The target is a polymerase beta nucleotidyltransferase domain-containing protein from Desulfosarcina, possibly a single domain of it: MTDLQEKIGSYFKSREEVVAIYLYGSHASGKERHYSDVDVGIVLRHRFLQQAFELQSQYMTGLGRLLRKEVHTVVLNTAGELLLKQVFSKGIVICINDEDAFRRFRMNRYAMISDFGYYLKMTQSGFRRKIIEEGHHG

The starting design is an 80-residue minibinder: MKELRKALFKLLDDLLEDLDDSPYADYVKEYKKEMKKIIRKKLKKAEPWEDKDWVANYMTEKIVEAVKEFKEIIEEAKNN

Predicted starting complex, target first:
């Protein structure tokens, strides 16, 4: 746990609205430069999602002062597939304020991305076979 | 999740409307049935989705991509 990670963790620890915090991007992979932005992913409790924009702004400003760096914050609850895959595979979990909520968030996201995509792929393959390959056999 | 399911079914039906009375109509009917089964199954298995917008956006994107691929399969069949 680096000094950067400890500062971020302390900033978010015990916040009622925060389920979990990820560090991702260059600082998570160890490829950061001294001018690199700090990329922080936030998992919020559902009841705070209507305040996500305000909270995201507060975090960006507060962490920017604390770290003396430019900080980019993203609320992961609304993040797209590509960002979620990056964060889940290469990000570092800095803080977990609610283990059960975090588990549900990860499982639901993993399940939707992997299972729904898989079933669609199998369906497309099945219909390609029926229409192109078997249809020509007549 | 009932409202989302209906919207996704309508999306699927609307995207395939131009093929409903084509020579491939039977395949289109079967495809719709299978896709609706998958959509229903995933929405039934989901915990109460606290971020329904995420689920809606993700499934919409994937359905659009899948239908595009299905239409490409149909076009390939016409040329073969």
């Amino acid at each position: 746990m680096t000094d950067l990670q400890e500062k971020i963790g302390s900033y978010f620890k015990s916040r009622e609205e925060v389920v979990a915090i990820y560090l991702y991007g260059s600082h998570a992979s160890g490829k950061e430069r001294h001018y690199s932005d700090v990329d922080v992913g936030i998992v919020l409790r559902h009841r705070f999602l209507q305040q996500a924009f305000e909270l995201q702004s507060q975090y960006m400003t507060g962490l920017g002062r604390l770290l003396r760096k430019e900080v980019h914050t993203v609320v992961l609850n609304t993040a797209g597939e590509l960002l979620l895959k990056q964060v889940f595979s290469k990000g570092i979990v800095i803080c977990i304020n609610d283990e059960d909520a975090f588990r549900r968030f990860r499982m639901n996201r993993y399940a939707m991305i992997s299972d729904f995509g898989y079933y669609l792929k199998m369906t497309q393959s099945g219909f390609r076979r029926k229409i192109i390959e078997e249809g020509h056999h007549g | 999740m009932k409202e989302l399911r209906k919207a996704l079914f309508k999306l699927l039906d609307d995207l395939l409307e131009d093929l409903d009375d084509s020579p491939y109509a039977d395949y289109v009917k079967e495809y719709k049935k299978e896709m609706k089964k998958i959509i229903r199954k995933k929405l039934k298995k989901a915990e109460p989705w606290e971020d329904k917008d995420w689920v809606a956006n993700y499934m919409t994107e994937k359905i659009v991509e899948a239908v595009k691929e299905f239409k490409e399969i149909i076009e390939e069949a016409k040329n073969n």

The site is mostly helical, running along target residues Asn108 to Ile132 and taking in His46 and the stretch from Asn77 to Leu84. The binder faces it with helices 2 and 3 and the loop between them. Every structure and effect here comes from prediction, and nothing has been measured. Mutations are always in the binder, and each trial is compared with the best design so far.

Trial 1 makes K41A, K42Q and K62A. In helix 2, Lys41 grazes target Tyr119 and Lys42 pairs with Asp115; in helix 3, Lys62 pairs with target Glu81. The set is predicted to be tolerated, with no clear gain, and is not kept. Gln42 and Ala62 still touch target Phe116, and binder Lys45 takes over Asp115. Neither original salt bridge seems essential.

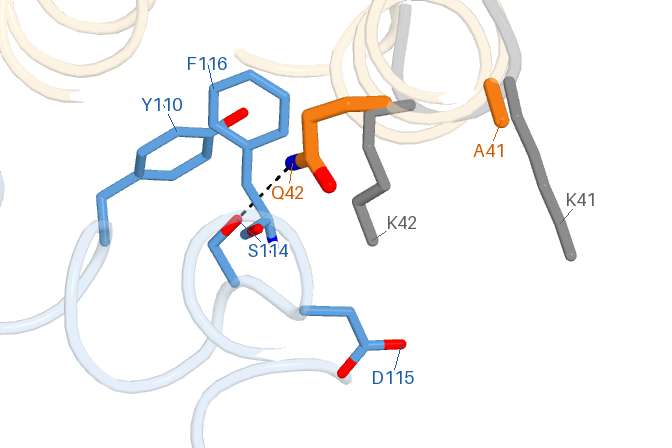
K42Q and K41A near target Asp115 and Phe116, with the old binder overlaid on the new pose, old side chains gray, new ones orange and target residues blue. The close-ups each come from a single predicted structure, whose polar contacts are dashed; the text goes by what most predictions agree on, which may be fewer bonds.

Trial 2 combines I38A, K42Q, E50D and A66H. Ile38 rests against target Phe116 and Tyr119, Lys42 against Asp115 and Phe116, loop residue Glu50 against His46, and Ala66 makes a backbone hydrogen bond to Gln124. The combination is predicted to be very damaging, leaving no reliable placement. Since K42Q passed earlier, the loss of nonpolar bulk at 38 is a likelier cause.

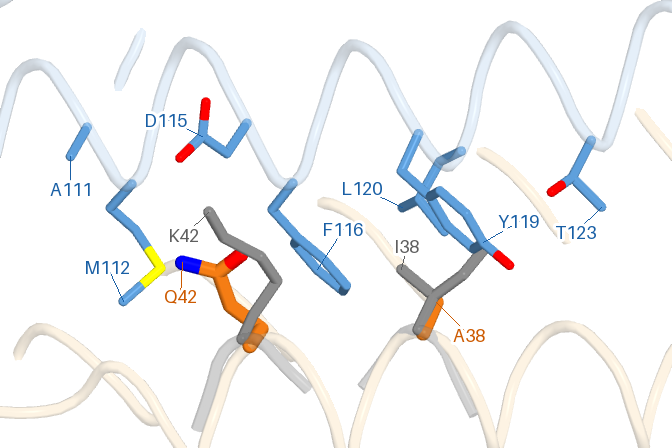
K42Q and I38A beside target Asp115, Phe116 and Tyr119.

Trial 3 tests E30P, Y31L, E50R and E76Q. Glu30 and Glu76 form salt bridges with target Lys130 and Arg128, Tyr31 lies along Thr123, Gln124 and Phe127, and Glu50 meets His46. These mutations are predicted to be harmful. Both bridges go, though Gln76 hydrogen-bonds to Arg128, and Leu31 retains only Phe127. Proline may also strain helix 2.

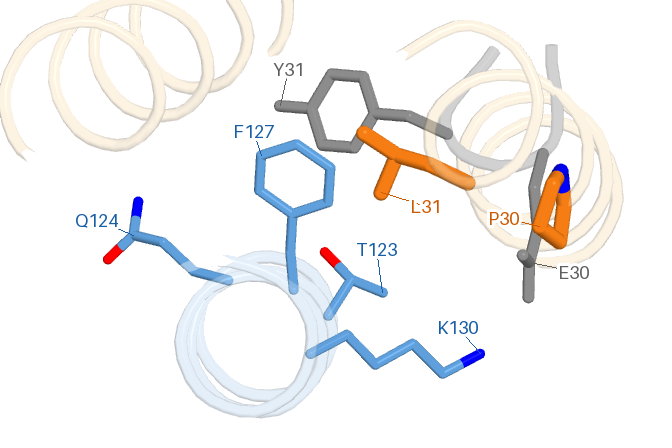
Y31L and E30P with target Gln124, Phe127 and Lys130.

Trial 4 introduces Y27M, Y58R, K62I and E76K. Tyr27 covers target Lys130 and Ile131, Tyr58 covers Glu81, Met112 and Ile113, and Lys62 and Glu76 pair with Glu81 and Arg128. The predicted damage is severe, and the binding mode becomes uncertain. Plausibly, arginine suits the nonpolar patch poorly and Lys76 repels Arg128.

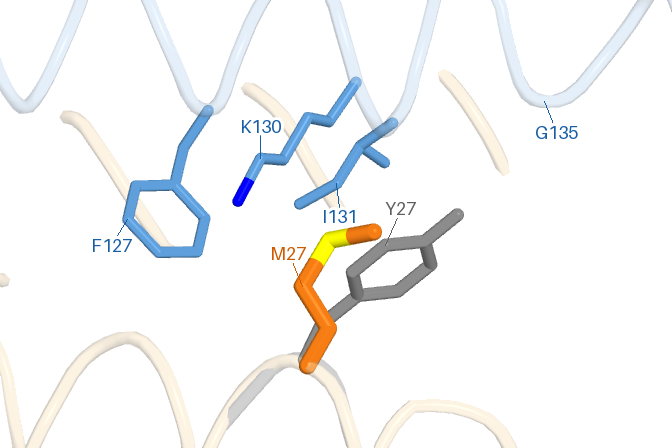
Y27M, overlaid on the earlier pose, near target Lys130 and Ile131.

Trial 5 makes I39L, K42R, E47L and F70L. Ile39 and Lys42 touch target Phe116, Glu47 has no stable partner, and Phe70 lies against Phe127 and Ile131. Together they are predicted to be damaging. Leu70 only skims the target. Arg42 finds target Tyr110 and Leu47 finds Phe88 and Ser89, while the binder's Asp51 loses its bridge to target Arg109, suggesting a disturbed fit around the loop.

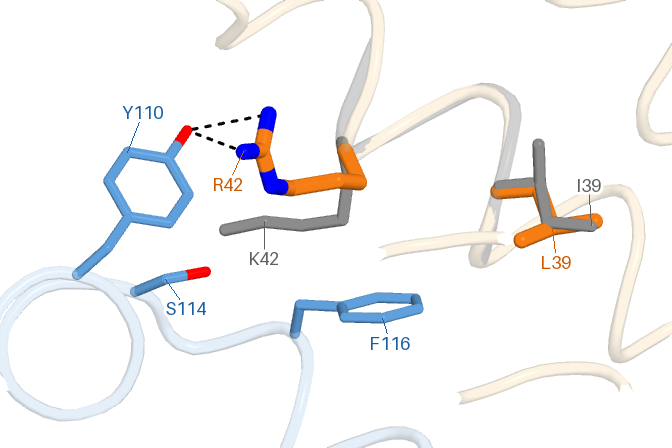
K42R and I39L near target Tyr110 and Phe116, with the old binder overlaid on the new pose.

Trial 6 brings E30R, D51L, W54L and A77F. Glu30 and Asp51 pair with target Lys130 and Arg109, and Ala77 brushes Ile131 and Ile132. Trp54, early in helix 3, nestles among target Thr78, Leu84, Arg109, Met112 and Ile113. This variant is predicted to be highly harmful and cannot be placed with confidence. Removing both acids while shrinking a well-enclosed ring probably costs too much.

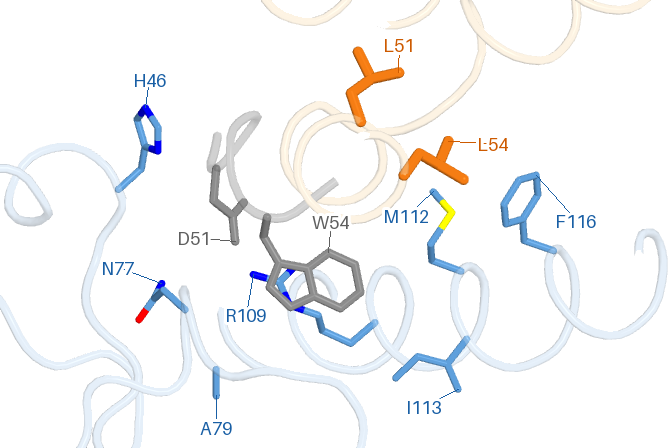
W54L and D51L, overlaid on the earlier pose, near target Arg109, Met112 and Ile113.

Trial 7 tests E30K, I38N, E50Q and I63R. Glu30 pairs with target Lys130, Glu50 touches His46, Ile38 meets Phe116 and Tyr119, and Ile63 grazes Phe116. The prediction is of heavy damage, with no dependable complex. Polar groups beside Phe116 and a lysine facing Lys130 are both possible causes.

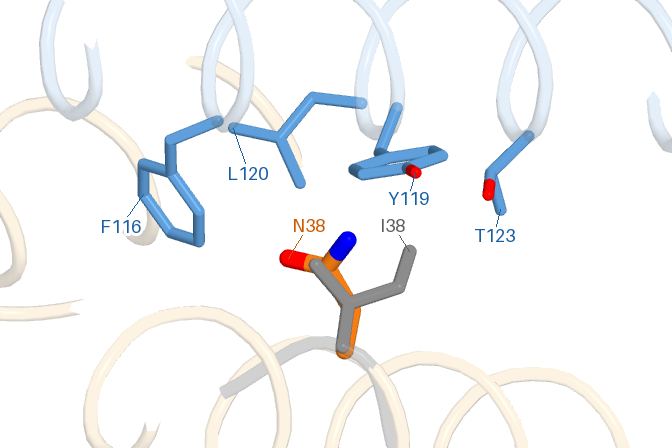
I38N, overlaid on the earlier pose, beside target Phe116 and Tyr119.

Trial 8 combines W49Y, E50D, Y58R and A66F. Trp49 leans on target Asn108 and Met112, Glu50 on His46, Tyr58 on Glu81, Met112 and Ile113, and Ala66 bonds to Gln124. The net effect is predicted to be harmful. Phe66 adds contact with target Leu120 and Lys121, but Tyr49 disengages and Arg58 touches only Gly80. Uncovering Met112 and Ile113 may outweigh the gain.

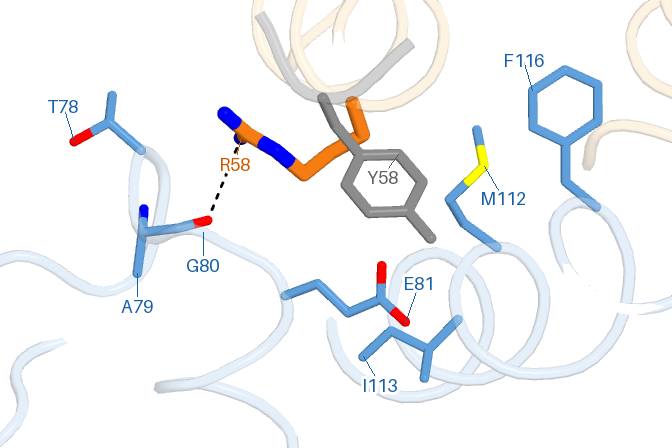
Y58R with target Gly80, Glu81, Met112 and Ile113.

Trial 9 makes Y27I, Y31Q, E50S and N80S. The two tyrosines cover the target from Thr123 to Ile131, Glu50 meets His46, and Asn80 skims Ile132 and His136. The changes are predicted to be very harmful, and no trustworthy arrangement emerges. Smaller side chains probably cannot replace both rings around target Phe127.

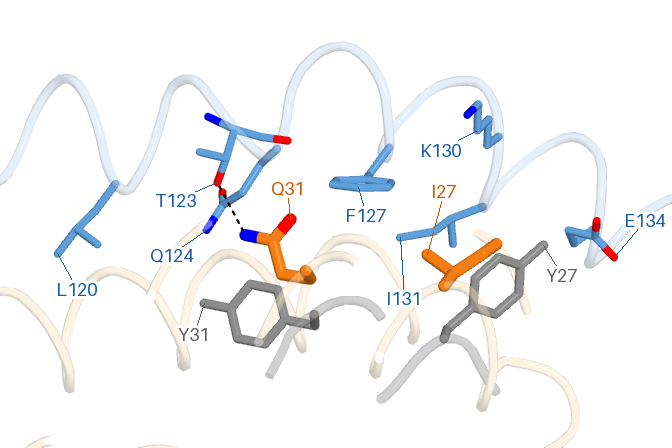
Y27I and Y31Q near target Gln124, Phe127 and Ile131.

Trial 10 introduces K42F, A46R and W49S. Lys42 pairs with target Asp115 and touches Phe116, Ala46 has no lasting contact, and Trp49 leans on Asn108 and Met112. The set is predicted to be advantageous and becomes the best design so far. Phe42 spreads across target Met112, Asp115, Phe116 and Tyr119, while Arg46 just reaches Asn108 and Ser49 makes no stable contact. A ring on this largely nonpolar surface seems worth more than the salt bridge, though no mutation is tested alone.

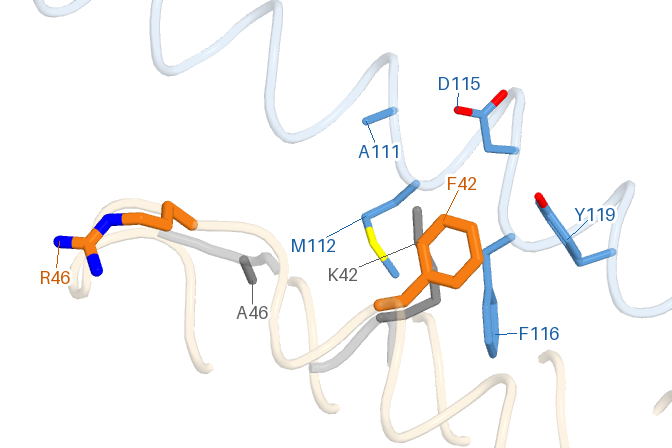
K42F and A46R with target Met112, Asp115, Phe116 and Tyr119.

Trial 11 tests Y31Q, K41L, K45H and M59V. Tyr31 and Lys41 hydrogen-bond to target Gln124 and Tyr119, Lys45 is unengaged, and Met59 touches Met112 and Phe116. The outcome is predicted to be strongly damaging, with the binder's position unresolved. Y31Q recurs from trial 9, which casts suspicion on losing that ring, though valine also has less reach than methionine.

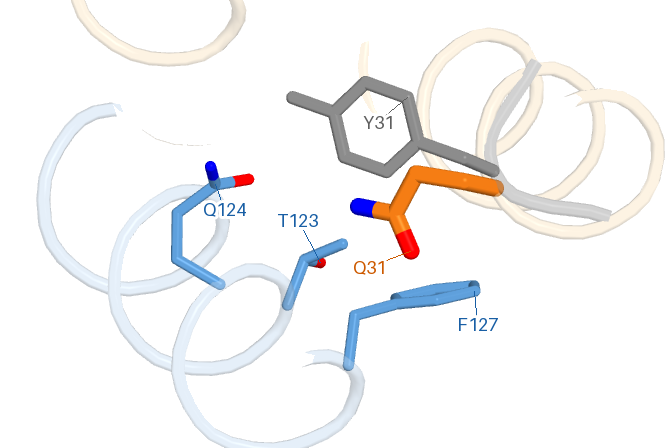
Y31Q, overlaid on the earlier pose, near target Thr123, Gln124 and Phe127.

Trial 12 brings F42H, E50R and E69K. Phe42 spans target Met112 to Tyr119, Glu50 meets His46, and Glu69 grazes Gln124. This trio is predicted to be harmful. His42 loses Met112, and binder Tyr31 lets go of target Gln124, which Lys69 now touches. A smaller, more polar ring may cover the patch less well.

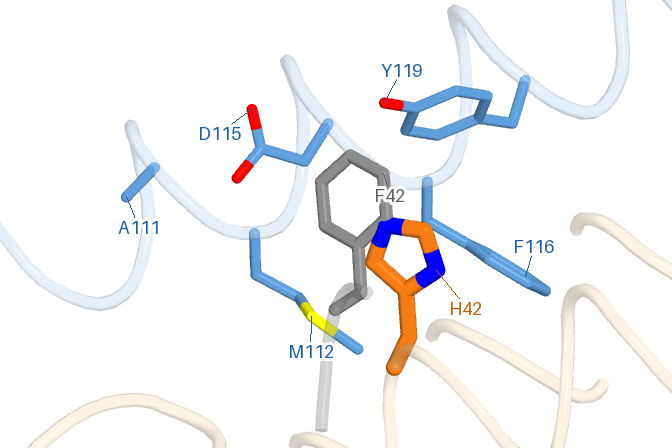
F42H beside target Met112, Phe116 and Tyr119.

Trial 13 makes Y24L, E30Y, F42L and R46K. Tyr24 has no stable partner, Glu30 pairs with target Lys130, Phe42 spans Met112 to Tyr119, and Arg46 brushes Asn108. Here the predicted effect is damaging. Tyr30 keeps target Phe127 but not Lys130, Leu42 gives up Asp115, and binder Phe70 loses target Ile131. Thinner contact in several places is a plausible reason.

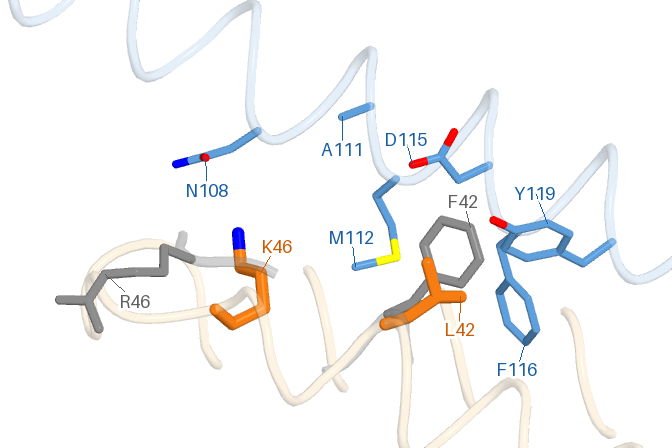
F42L and R46K near target Asn108, Met112, Asp115 and Phe116.

Trial 14 combines Y27F, E50R and F70L. Tyr27 rests on target Lys130 and Ile131, Glu50 on His46, and Phe70 on Phe127 and Ile131. The result is predicted to be harmful. Phe27 keeps those partners and adds Phe127, but Leu70 is again only loosely engaged, and Arg50 approaches target Arg104. Lost packing and charge repulsion could each contribute.

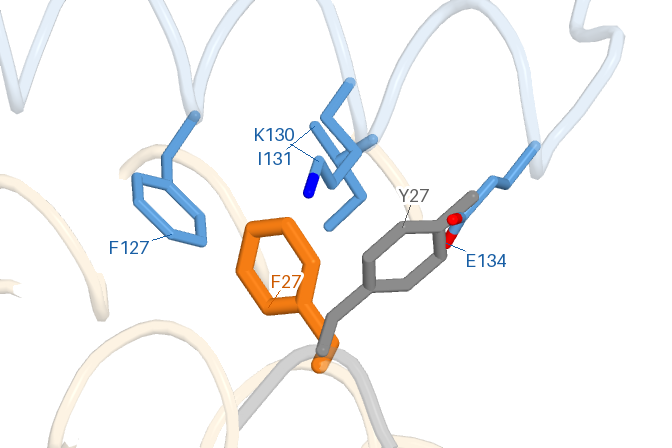
Y27F with target Phe127, Lys130 and Ile131.

Trial 15 introduces E34P, M35F, K45R and I74V. Glu34 touches target Phe127, Met35 touches Leu120, Lys45 is unengaged, and Ile74 skims Ile131. The group is predicted to be severely damaging, yielding no credible docking. Proline likely disrupts the middle of helix 2, and Phe35 may crowd the interface.

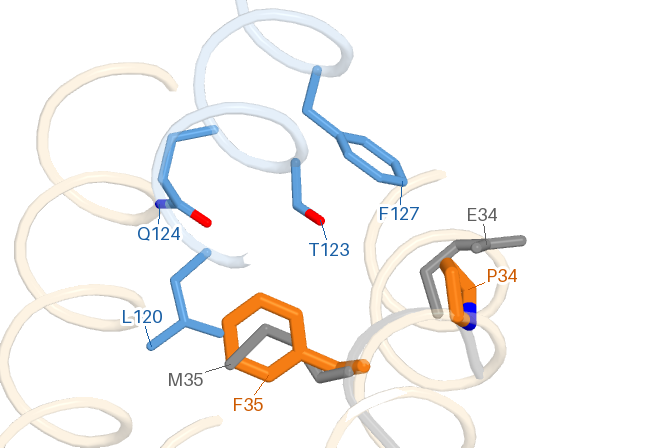
M35F and E34P, overlaid on the earlier pose, near target Leu120 and Phe127.

Trial 16 tests D26E, W54F, V55I and Y58M. Asp26 has no stable partner, Trp54 sits among target Thr78, Leu84, Arg109, Met112 and Ile113, Val55 grazes Met112, and Tyr58 covers Glu81, Met112, Ile113 and Phe116. These mutations are predicted to be helpful, and all are carried forward. Phe54 holds most of the pocket, though it loses Thr78 and a hydrogen bond to target Ala79. Ile55 engages Met112, Met58 keeps the nonpolar partners, and binder Arg46 now pairs with target Asp115. Slimmer residues at 54 and 58 may let the helix seat better.

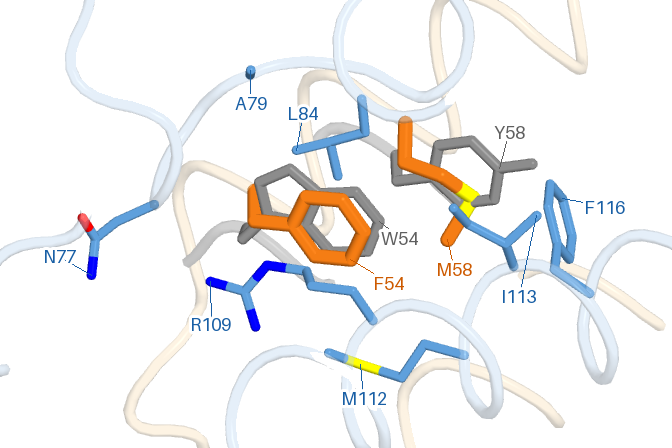
W54F and Y58M among target Leu84, Met112, Ile113 and Phe116.

Trial 17 makes E30P, Y31F, K41A and E50I. Glu30 pairs with target Lys130, Tyr31 hydrogen-bonds to Gln124, Lys41 touches Tyr119, and Glu50 touches His46. The combination is predicted to be damaging. Phe31 preserves the packing but not the hydrogen bond, Pro30 loses Lys130, and both Ala41 and Phe42 lose Tyr119. The missing polar contacts or a strained helix may be responsible.

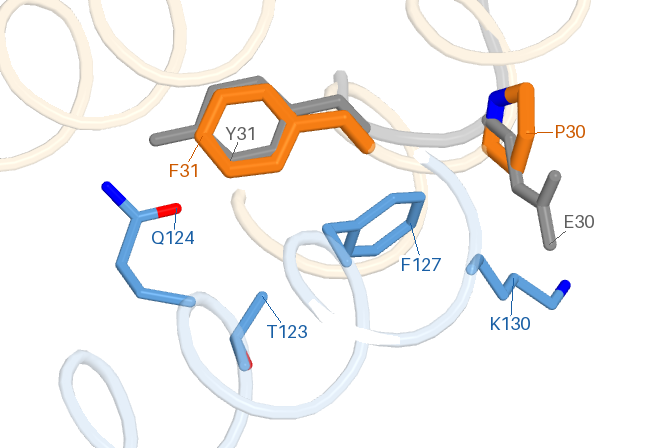
Y31F and E30P with target Gln124, Phe127 and Lys130.

Trial 18 brings K41S, F54L and E69Q. Lys41 touches target Tyr119, Phe54 occupies the pocket by Leu84 and Ile113, and Glu69 hydrogen-bonds to Gln124. The predicted harm is large. The binder shifts, taking Leu54 to target Arg106, Met107 and Tyr110 and stripping most contacts from binder Phe42. Together with trial 6, this suggests that leucine anchors the pocket poorly.

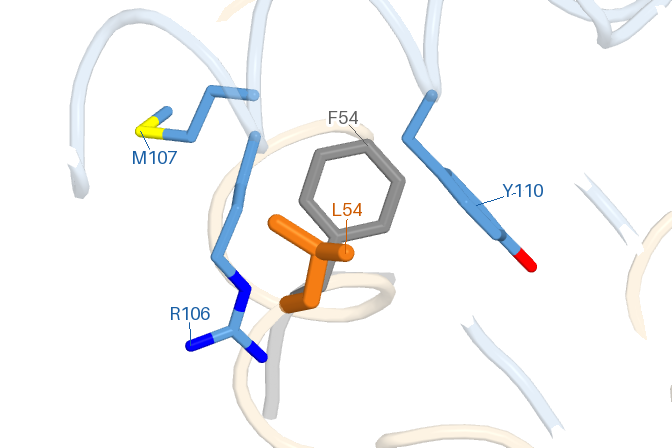
F54L near target Arg106, Met107 and Tyr110, with the old binder overlaid on the new pose.

Trial 19 combines E30Q, P48G, K62L and V64T. Glu30 and Lys62 pair with target Lys130 and Glu81, Lys62 also lies along Phe116 and Leu120, and Pro48 and Val64 have no lasting contacts. The set is predicted to be advantageous and is kept. Gln30 hydrogen-bonds to Lys130, while Leu62 rests against Glu81, Phe116 and Leu120. Leucine plausibly suits these mostly nonpolar surroundings, but the contacts alone do not explain the gain.

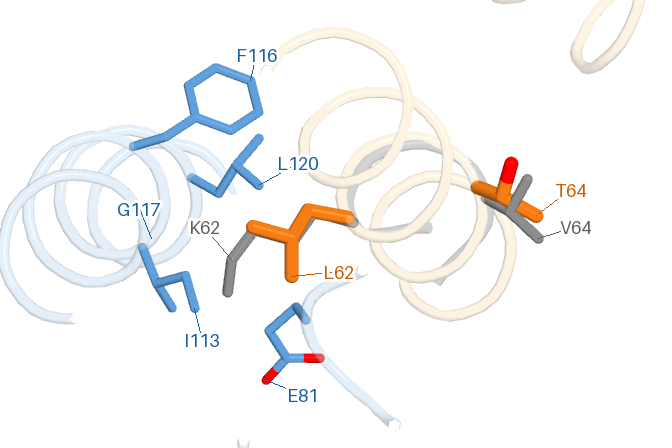
K62L and V64T with target Glu81, Phe116 and Leu120.

The best design overall carries the mutations of trials 10, 16 and 19. It is predicted to be far better than the start, with a confidently modelled interface: MKELRKALFKLLDDLLEDLDDSPYAEYVKQYKKEMKKIIRKFLKKREGSEDKDFIANMMTELITEAVKEFKEIIEEAKNN

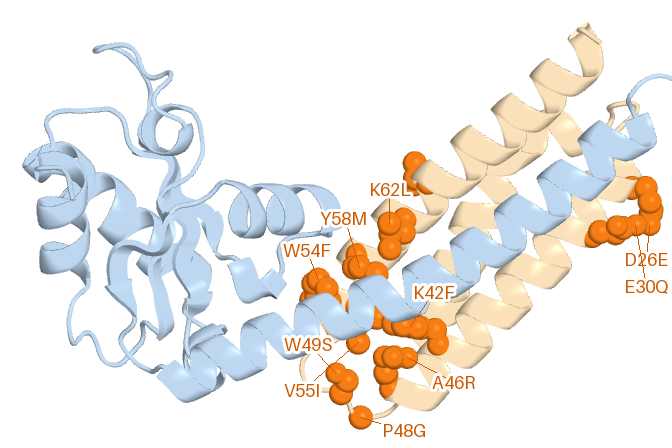
The whole final complex, with the target pale blue, the binder pale orange and side chains that differ from the start as orange spheres.

The predictions favor a binder that covers the target's long nonpolar strip, although grouped mutations leave individual contributions uncertain. Around target Leu84, Met112 and Ile113, they favor an aromatic residue at binder position 54, with Phe54, Ile55 and Met58 the best combination seen. Target Phe116, Tyr119 and Leu120 are best served by Ile38, Phe42 and nonpolar neighbors such as Met35, Met59 and Leu62. Around target Phe127 and Ile131, the preference is for rings at binder positions 27, 31 and 70, with Tyr31 also hydrogen-bonding to target Gln124.

At the edges, the favored design pairs binder Arg46, Asp51 and Glu76 with target Asp115, Arg109 and Arg128, while the original salt bridges at 30, 42 and 62 appear replaceable. The predictions argue against proline within helix 2, small or polar residues at 38, leucine at 54 or 70, arginine at 58, and positive charges facing the target's lysines and arginines.